Q: What is the starting design, and how does it sit on its target?

A: It is a nanobody against a DUF6894 family protein from Methylobacterium.

Target: MPRFFIDTDDGRMTVTDEDGYELANVRAARDLAVRALCEMTQGDPGPADRRALSARVRSADGRTLYSVALTLTGEWWTAPHAA

Starting binder: QVQLVESGGGVVQAGGSLRLSCAASGSTSNIWTMAWYRQAPGNVRRLVAAIGVYSGVPNYEDSVRGRFTISRDNAENTVSLQMNSLKPEDTAIYYCNVNKGPGAYSGGIESWGQGTQVTVSS

Predicted starting complex, target first:
Amino acid sequence: MPRFFIDTDDGRMTVTDEDGYELANVRAARDLAVRALCEMTQGDPGPADRRALSARVRSADGRTLYSVALTLTGEWWTAPHAA
Amino acid sequence: QVQLVESGGGVVQAGGSLRLSCAASGSTSNIWTMAWYRQAPGNVRRLVAAIGVYSGVPNYEDSVRGRFTISRDNAENTVSLQMNSLKPEDTAIYYCNVNKGPGAYSGGIESWGQGTQVTVSS
Repeated sequence: MPRFFIDTDDGRMTVTDEDGYELANVRAARDLAVRALCEMTQGDPGPADRRALSARVRSADGRTLYSVALTLTGEWWTAPHAA
Repeated sequence: QVQLVESGGGVVQAGGSLRLSCAASGSTSNIWTMAWYRQAPGNVRRLVAAIGVYSGVPNYEDSVRGRFTISRDNAENTVSLQMNSLKPEDTAIYYCNVNKGPGAYSGGIESWGQGTQVTVSS
């Protein structure tokens, strides 16, 4: 199976994949990268109204094959600390 | 390859506390889940607690919920298990486990520690 590398960035930490994943094709690598982003959203959302998560699929020779991002943009239409 | 070093096991009286620690080293990129399992004599190895590295979300086996706390320390790639209100039933070998890849990735990328004995006496 070809090997693909999936790097992630949650805005606080960038993780470079040094091991990679043995996957059938680049479509499988893309699906795994998207799944990884979704898993990164499961925890505490934090207080910020803007947040970006991203992932990048690389080939074994370092070439970027796919990139994906999730962006949170929130906007208050009321006072945020209303009691 | 990930190398896992466990510490903190020992003998304690019922009602006491222990803190287990596990440090991961080597090829530590893409660790998505860190977990503790335990195996009592004559039983299969069973999950005790797991934590998502990126999500921070803990999960617990029912019998330890409220008594045990899994956490990642501020140090990178270290997972701890705080065990309070220990019972004789908690006596087992406790194993650290890491899994590389997001959930449902079935590539078999797991690493295990050698285990640390926890013995809870009456």

Numbering is sequential along each chain, with no antibody scheme. All structures and outcomes here are computed rather than measured.

The binder's W32, Y54, S55, P102 and G103 lie along a target helix spanning L32 to Q42. Its N30 hydrogen-bonds to the target's D17, K100 forms a salt bridge with target D19, and Y105 rests against target Y21 and L32. Each candidate makes one swap in the incumbent, the best binder so far.

Q: Is Y105R bad news for binding?

A: Yes, the prediction is worse. This CDR3 tyrosine lies against the target's Y21 and L32, and with arginine no reliable binding arrangement emerges. A flexible, charged side chain probably replaces the ring poorly.

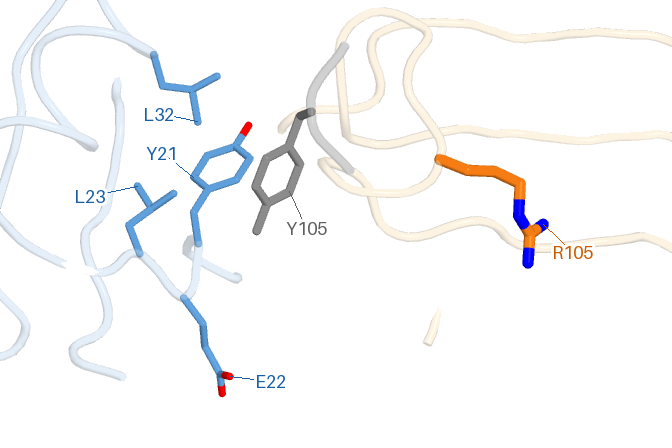
Y105R (old side chain gray, new orange) is overlaid on the earlier pose by target Y21, E22, L23 and L32 (blue). In every panel, a dashed line is a polar contact in that particular model; a bond that most other predictions lack is treated as absent in the text.

Q: How would G103L change the interaction?

A: It likely wouldn't change its strength, so the incumbent stays. This CDR3 position loses its backbone hydrogen bond to target E39, and some nearby packing goes. Binder N30 trades target D17 for G20 and Y21, while binder S29 bonds to target D19, perhaps compensating.

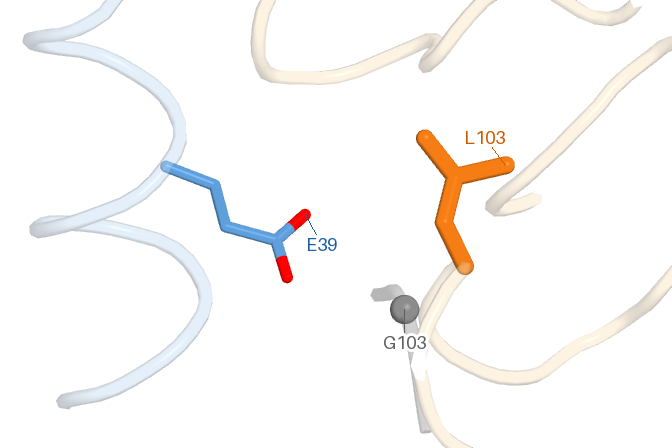
G103L is shown with target E39.

Q: Does S27G weaken or strengthen the grip?

A: It is predicted to weaken it, leaving the placement uncertain. This CDR1 serine only grazes target D19, so contacts explain little. Glycine may make the loop too flexible.

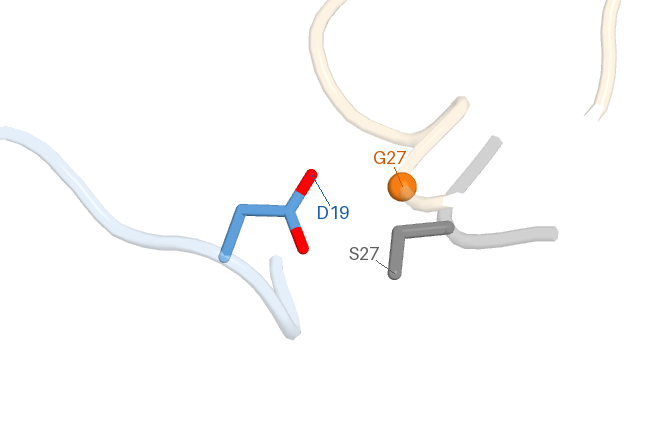
S27G is shown with target D19.

Q: Does S29V damage the interface?

A: Yes, binding likely suffers. The CDR1 serine just brushes target T16, yet the valine variant finds no dependable fit. A small polar group may better suit the acidic target loop nearby.

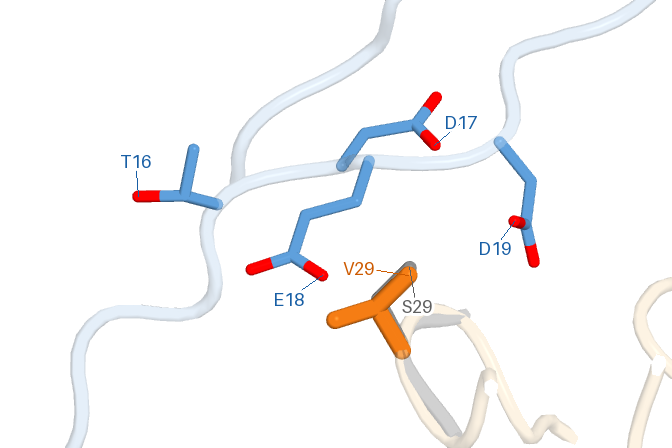
S29V is overlaid on the earlier pose by target T16, D17, E18 and D19.

Q: Would G101P make a stronger or weaker binder?

A: Weaker, by prediction, with no settled pose. The glycine makes only glancing contact with target Y21. A second proline directly before binder P102 may restrict the bend CDR3 needs.

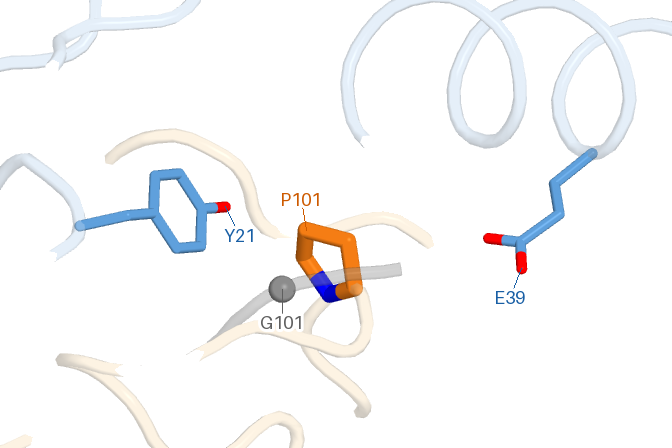
G101P is shown with target Y21 and E39.

Q: Is binding lost with W32Y?

A: Predicted binding declines. This CDR1 tryptophan covers A36, E39 and M40 on the target helix, whereas the tyrosine variant cannot be placed reliably. The smaller, more polar ring probably covers that patch less well.

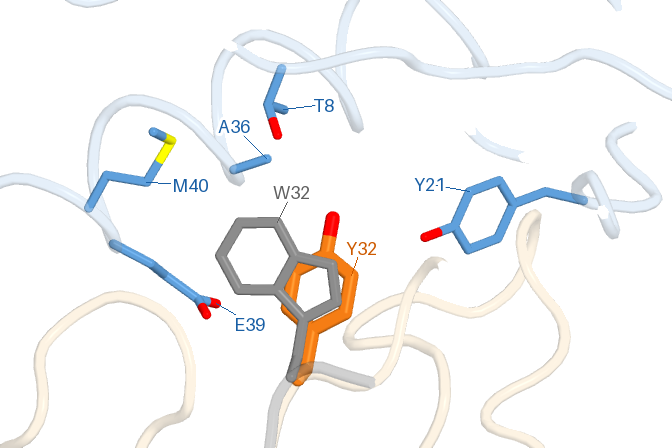
W32Y is overlaid on the earlier pose by target A36, E39 and M40.

Q: Is P102A bad news for the binder?

A: Yes, binding is expected to weaken. The proline nestles against target L32 and A36, and with alanine the docking becomes doubtful. Losing the ring plausibly costs both nonpolar contact and CDR3 stiffness.

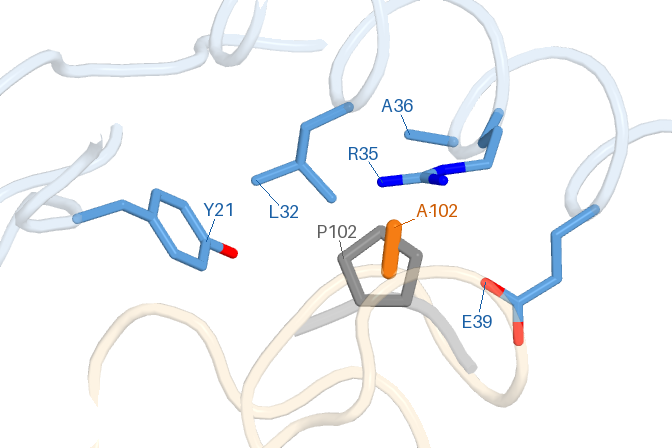
P102A is shown with target Y21, L32, R35, A36 and E39.

Q: How would S27P change the interaction?

A: It would be expected to weaken it. Serine's faint contact with target D19 again gives way to an uncertain pose. Since flexible glycine and rigid proline both fare worse, serine's hydroxyl or backbone preferences may matter.

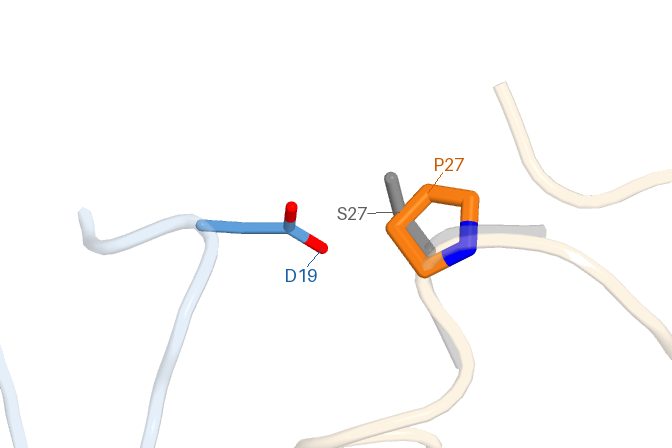
S27P is overlaid on the earlier pose by target D19.

Q: Does Y105D weaken or strengthen the grip?

A: It weakens the modelled grip, and no clear pose remains. Aspartate is probably too short and polar to cover target Y21 and L32, and it brings negative charge toward an already acidic loop.

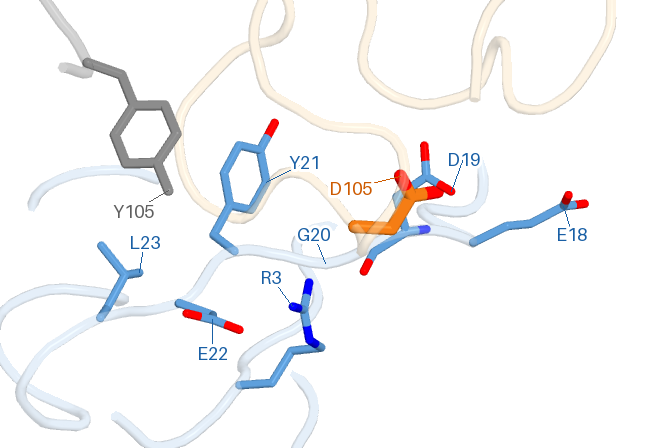
Y105D is overlaid on the earlier pose by target residues including D19, Y21, E22 and L23.

Q: Does S55Q damage the interface?

A: No, it likely benefits binding, and this candidate becomes the incumbent. Serine and glutamine at this CDR2 position both touch target Q42. The longer polar side chain may meet it more fully, though it gains no new partner.

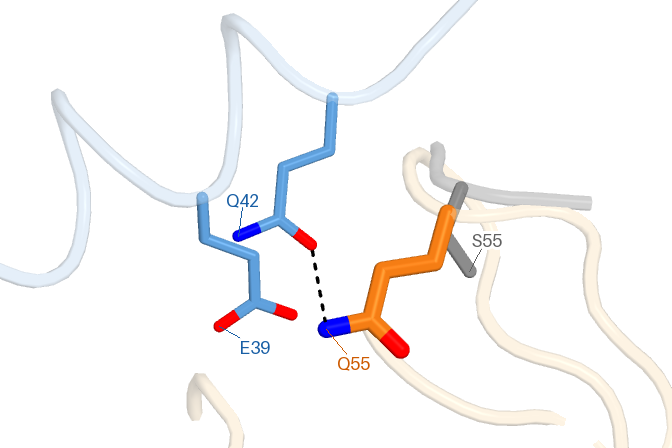
S55Q is shown by target E39 and Q42, with the old binder overlaid on the new pose.

Q: Would A104L make a stronger or weaker binder?

A: Weaker than the S55Q incumbent, the prediction says. Alanine and leucine both lean on target R35, so the contacts don't explain it. The extra bulk may sit awkwardly between CDR3 and the helix.

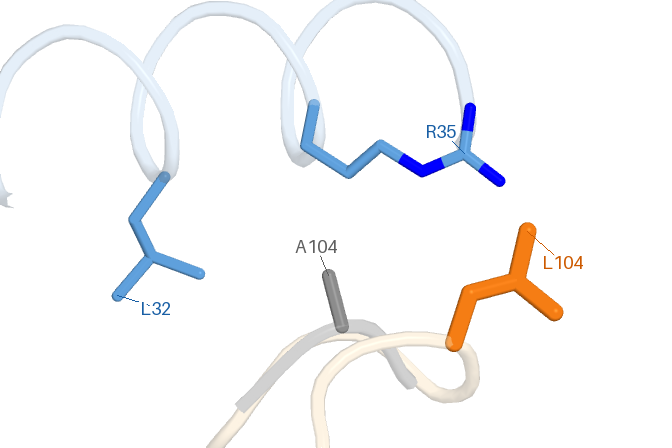
A104L is shown with target L32 and R35.

Q: Is binding lost with Q55T?

A: Yes, computed binding declines. Glutamine reaches target Q42, while the threonine variant has no trustworthy placement. Threonine is short like the original serine, which supports the idea that reach helps here.

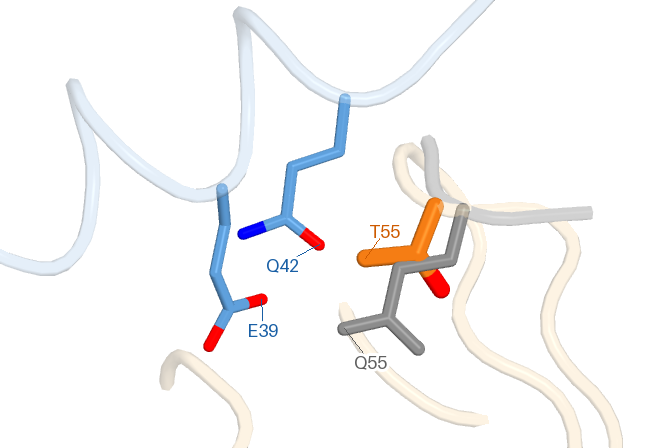
Q55T is shown with target E39 and Q42.

Q: Is Y105K bad news for binding?

A: Yes, the predicted loss is large. In the incumbent, tyrosine contacts target Y21, L23 and L32 and hydrogen-bonds to the backbone of target E22. Lysine leaves the pose unresolved, probably because it cannot supply that broad, hydroxyl-tipped ring.

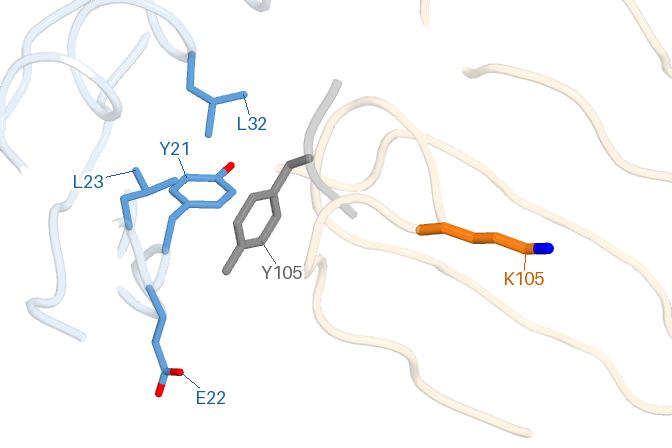
Y105K is overlaid on the earlier pose by target Y21, E22, L23 and L32.

Q: How would Y54D change the interaction?

A: It would weaken it greatly in the prediction, with no convincing fit. This CDR2 tyrosine presses against target M40 and makes a backbone-to-backbone hydrogen bond with target G43. Aspartate likely suits the greasy methionine poorly and may be repelled by target E39.

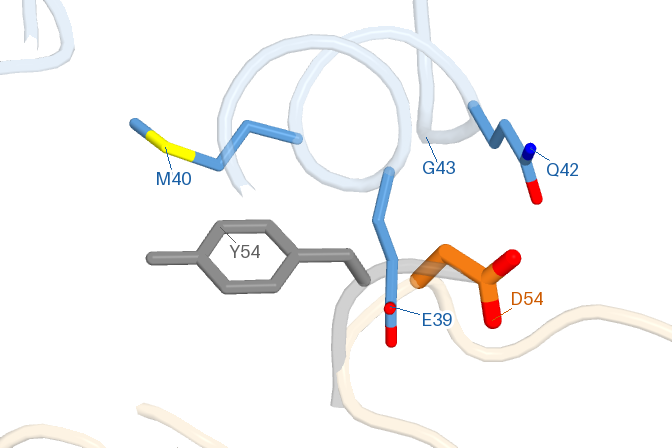
Y54D is overlaid on the earlier pose by target E39, M40, Q42 and G43.

Q: Does P58L weaken or strengthen the grip?

A: It strengthens the predicted grip, making S55Q/P58L the incumbent. Neither residue at this CDR2 position consistently touches the target. The gains appear in CDR1: binder S29 hydrogen-bonds to target D19, and binder N30 bonds to the backbone of target G20 and meets target Y21. Removing proline may let the loops settle differently.

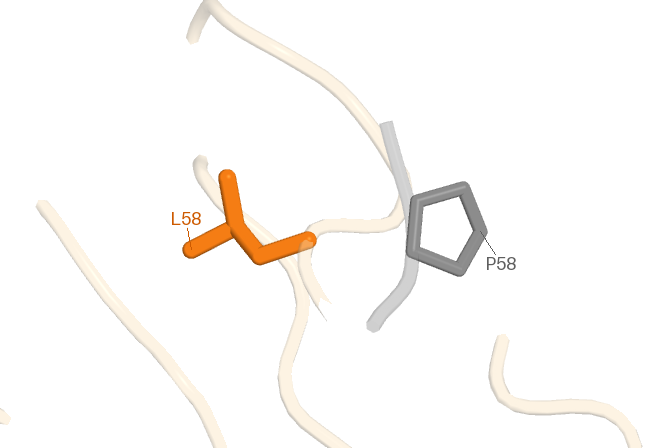
P58L is shown with the old binder overlaid on the new pose and no target residue close enough to draw.

Q: Does V57E damage the interface?

A: Yes, binding likely suffers badly, and the pose becomes unreliable. The valine has no lasting hold on the target, so contacts don't explain this. Glutamate might disturb CDR2 or add unwelcome charge near an acidic surface.

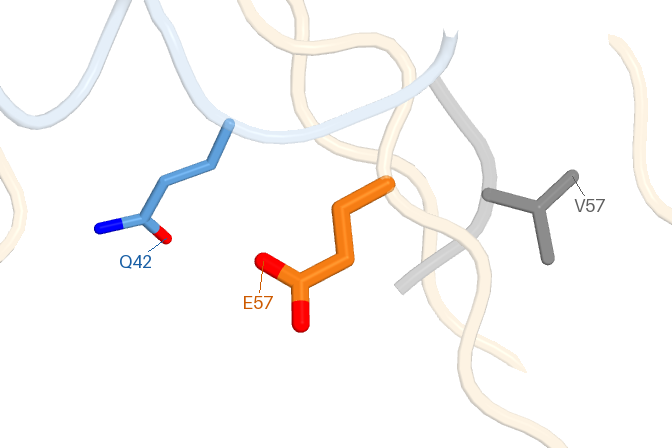
V57E is overlaid on the earlier pose by target Q42.

Q: Would Y105R, made in this incumbent, give a stronger or weaker binder?

A: Weaker, as modelled. This time there is a pose, but arginine keeps none of tyrosine's contacts with target Y21, E22, L23 and L32. Binder W32 and P102 lose target Y21, and binder A104 loses target R35. New contacts, including P102 with target R35 and E39, apparently don't compensate.

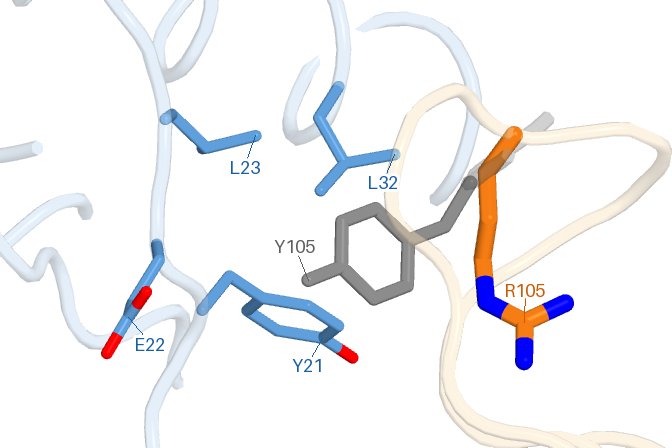
Y105R is shown with target Y21, E22, L23 and L32.

Q: Is binding lost with N99R?

A: No, predicted binding rises greatly, and this candidate becomes the incumbent. Neither asparagine nor arginine at this CDR3 position holds the target directly. Neighbouring K100 gains packing against target D19, while binder S29 loses target E18 and D19, and binder N30 loses its bond to target D17. That hardly explains so large a gain; arginine may support the loop or complement the target's negative charge from a distance.

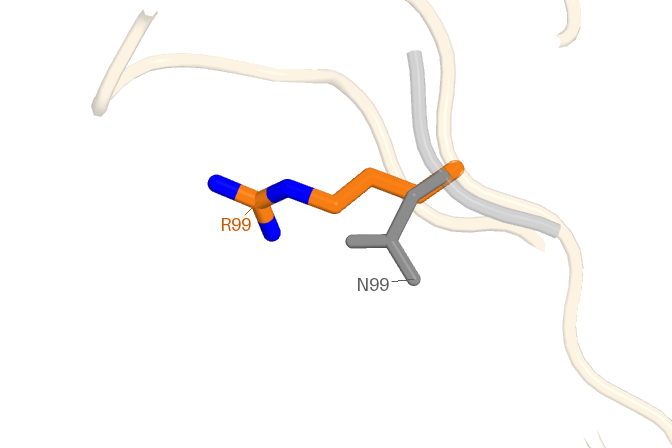
N99R is shown with no target residue close enough to draw.

Q: Which design is best overall?

A: S55Q/P58L/N99R, which is predicted to bind far better than the start, with a confidently modelled interface.

Its sequence: QVQLVESGGGVVQAGGSLRLSCAASGSTSNIWTMAWYRQAPGNVRRLVAAIGVYQGVLNYEDSVRGRFTISRDNAENTVSLQMNSLKPEDTAIYYCNVRKGPGAYSGGIESWGQGTQVTVSS

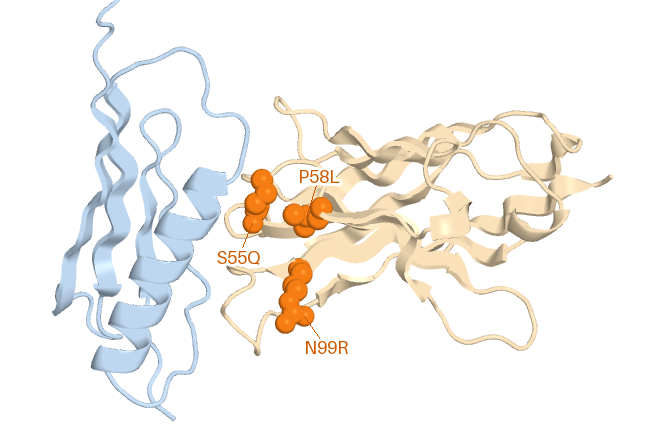
The whole final complex shows the target in pale blue, the binder in pale orange and the changed side chains as orange spheres.

Q: What does this target want from a binder?

A: The predictions favor rings against its nonpolar patches: binder W32 on target A36 and M40, Y54 on target M40, P102 on target Y21, L32 and A36, and Y105 on target Y21, L23 and L32, with a hydrogen bond to the E22 backbone.

Polar contacts surround these. Binder K100 pairs with target D19, N30 bonds to target Y21, and the backbones of G103 and A104 bond to target E39, though these contacts are not shown to be essential. Glutamine is favored at binder position 55, facing target Q42. Binder L58 and R99 appear to help indirectly.

The predictions favor keeping binder S27, S29, G101 and A104, and avoiding smaller replacements for W32 or P102, acidic residues at 54 or 57, and charge of either sign in place of Y105.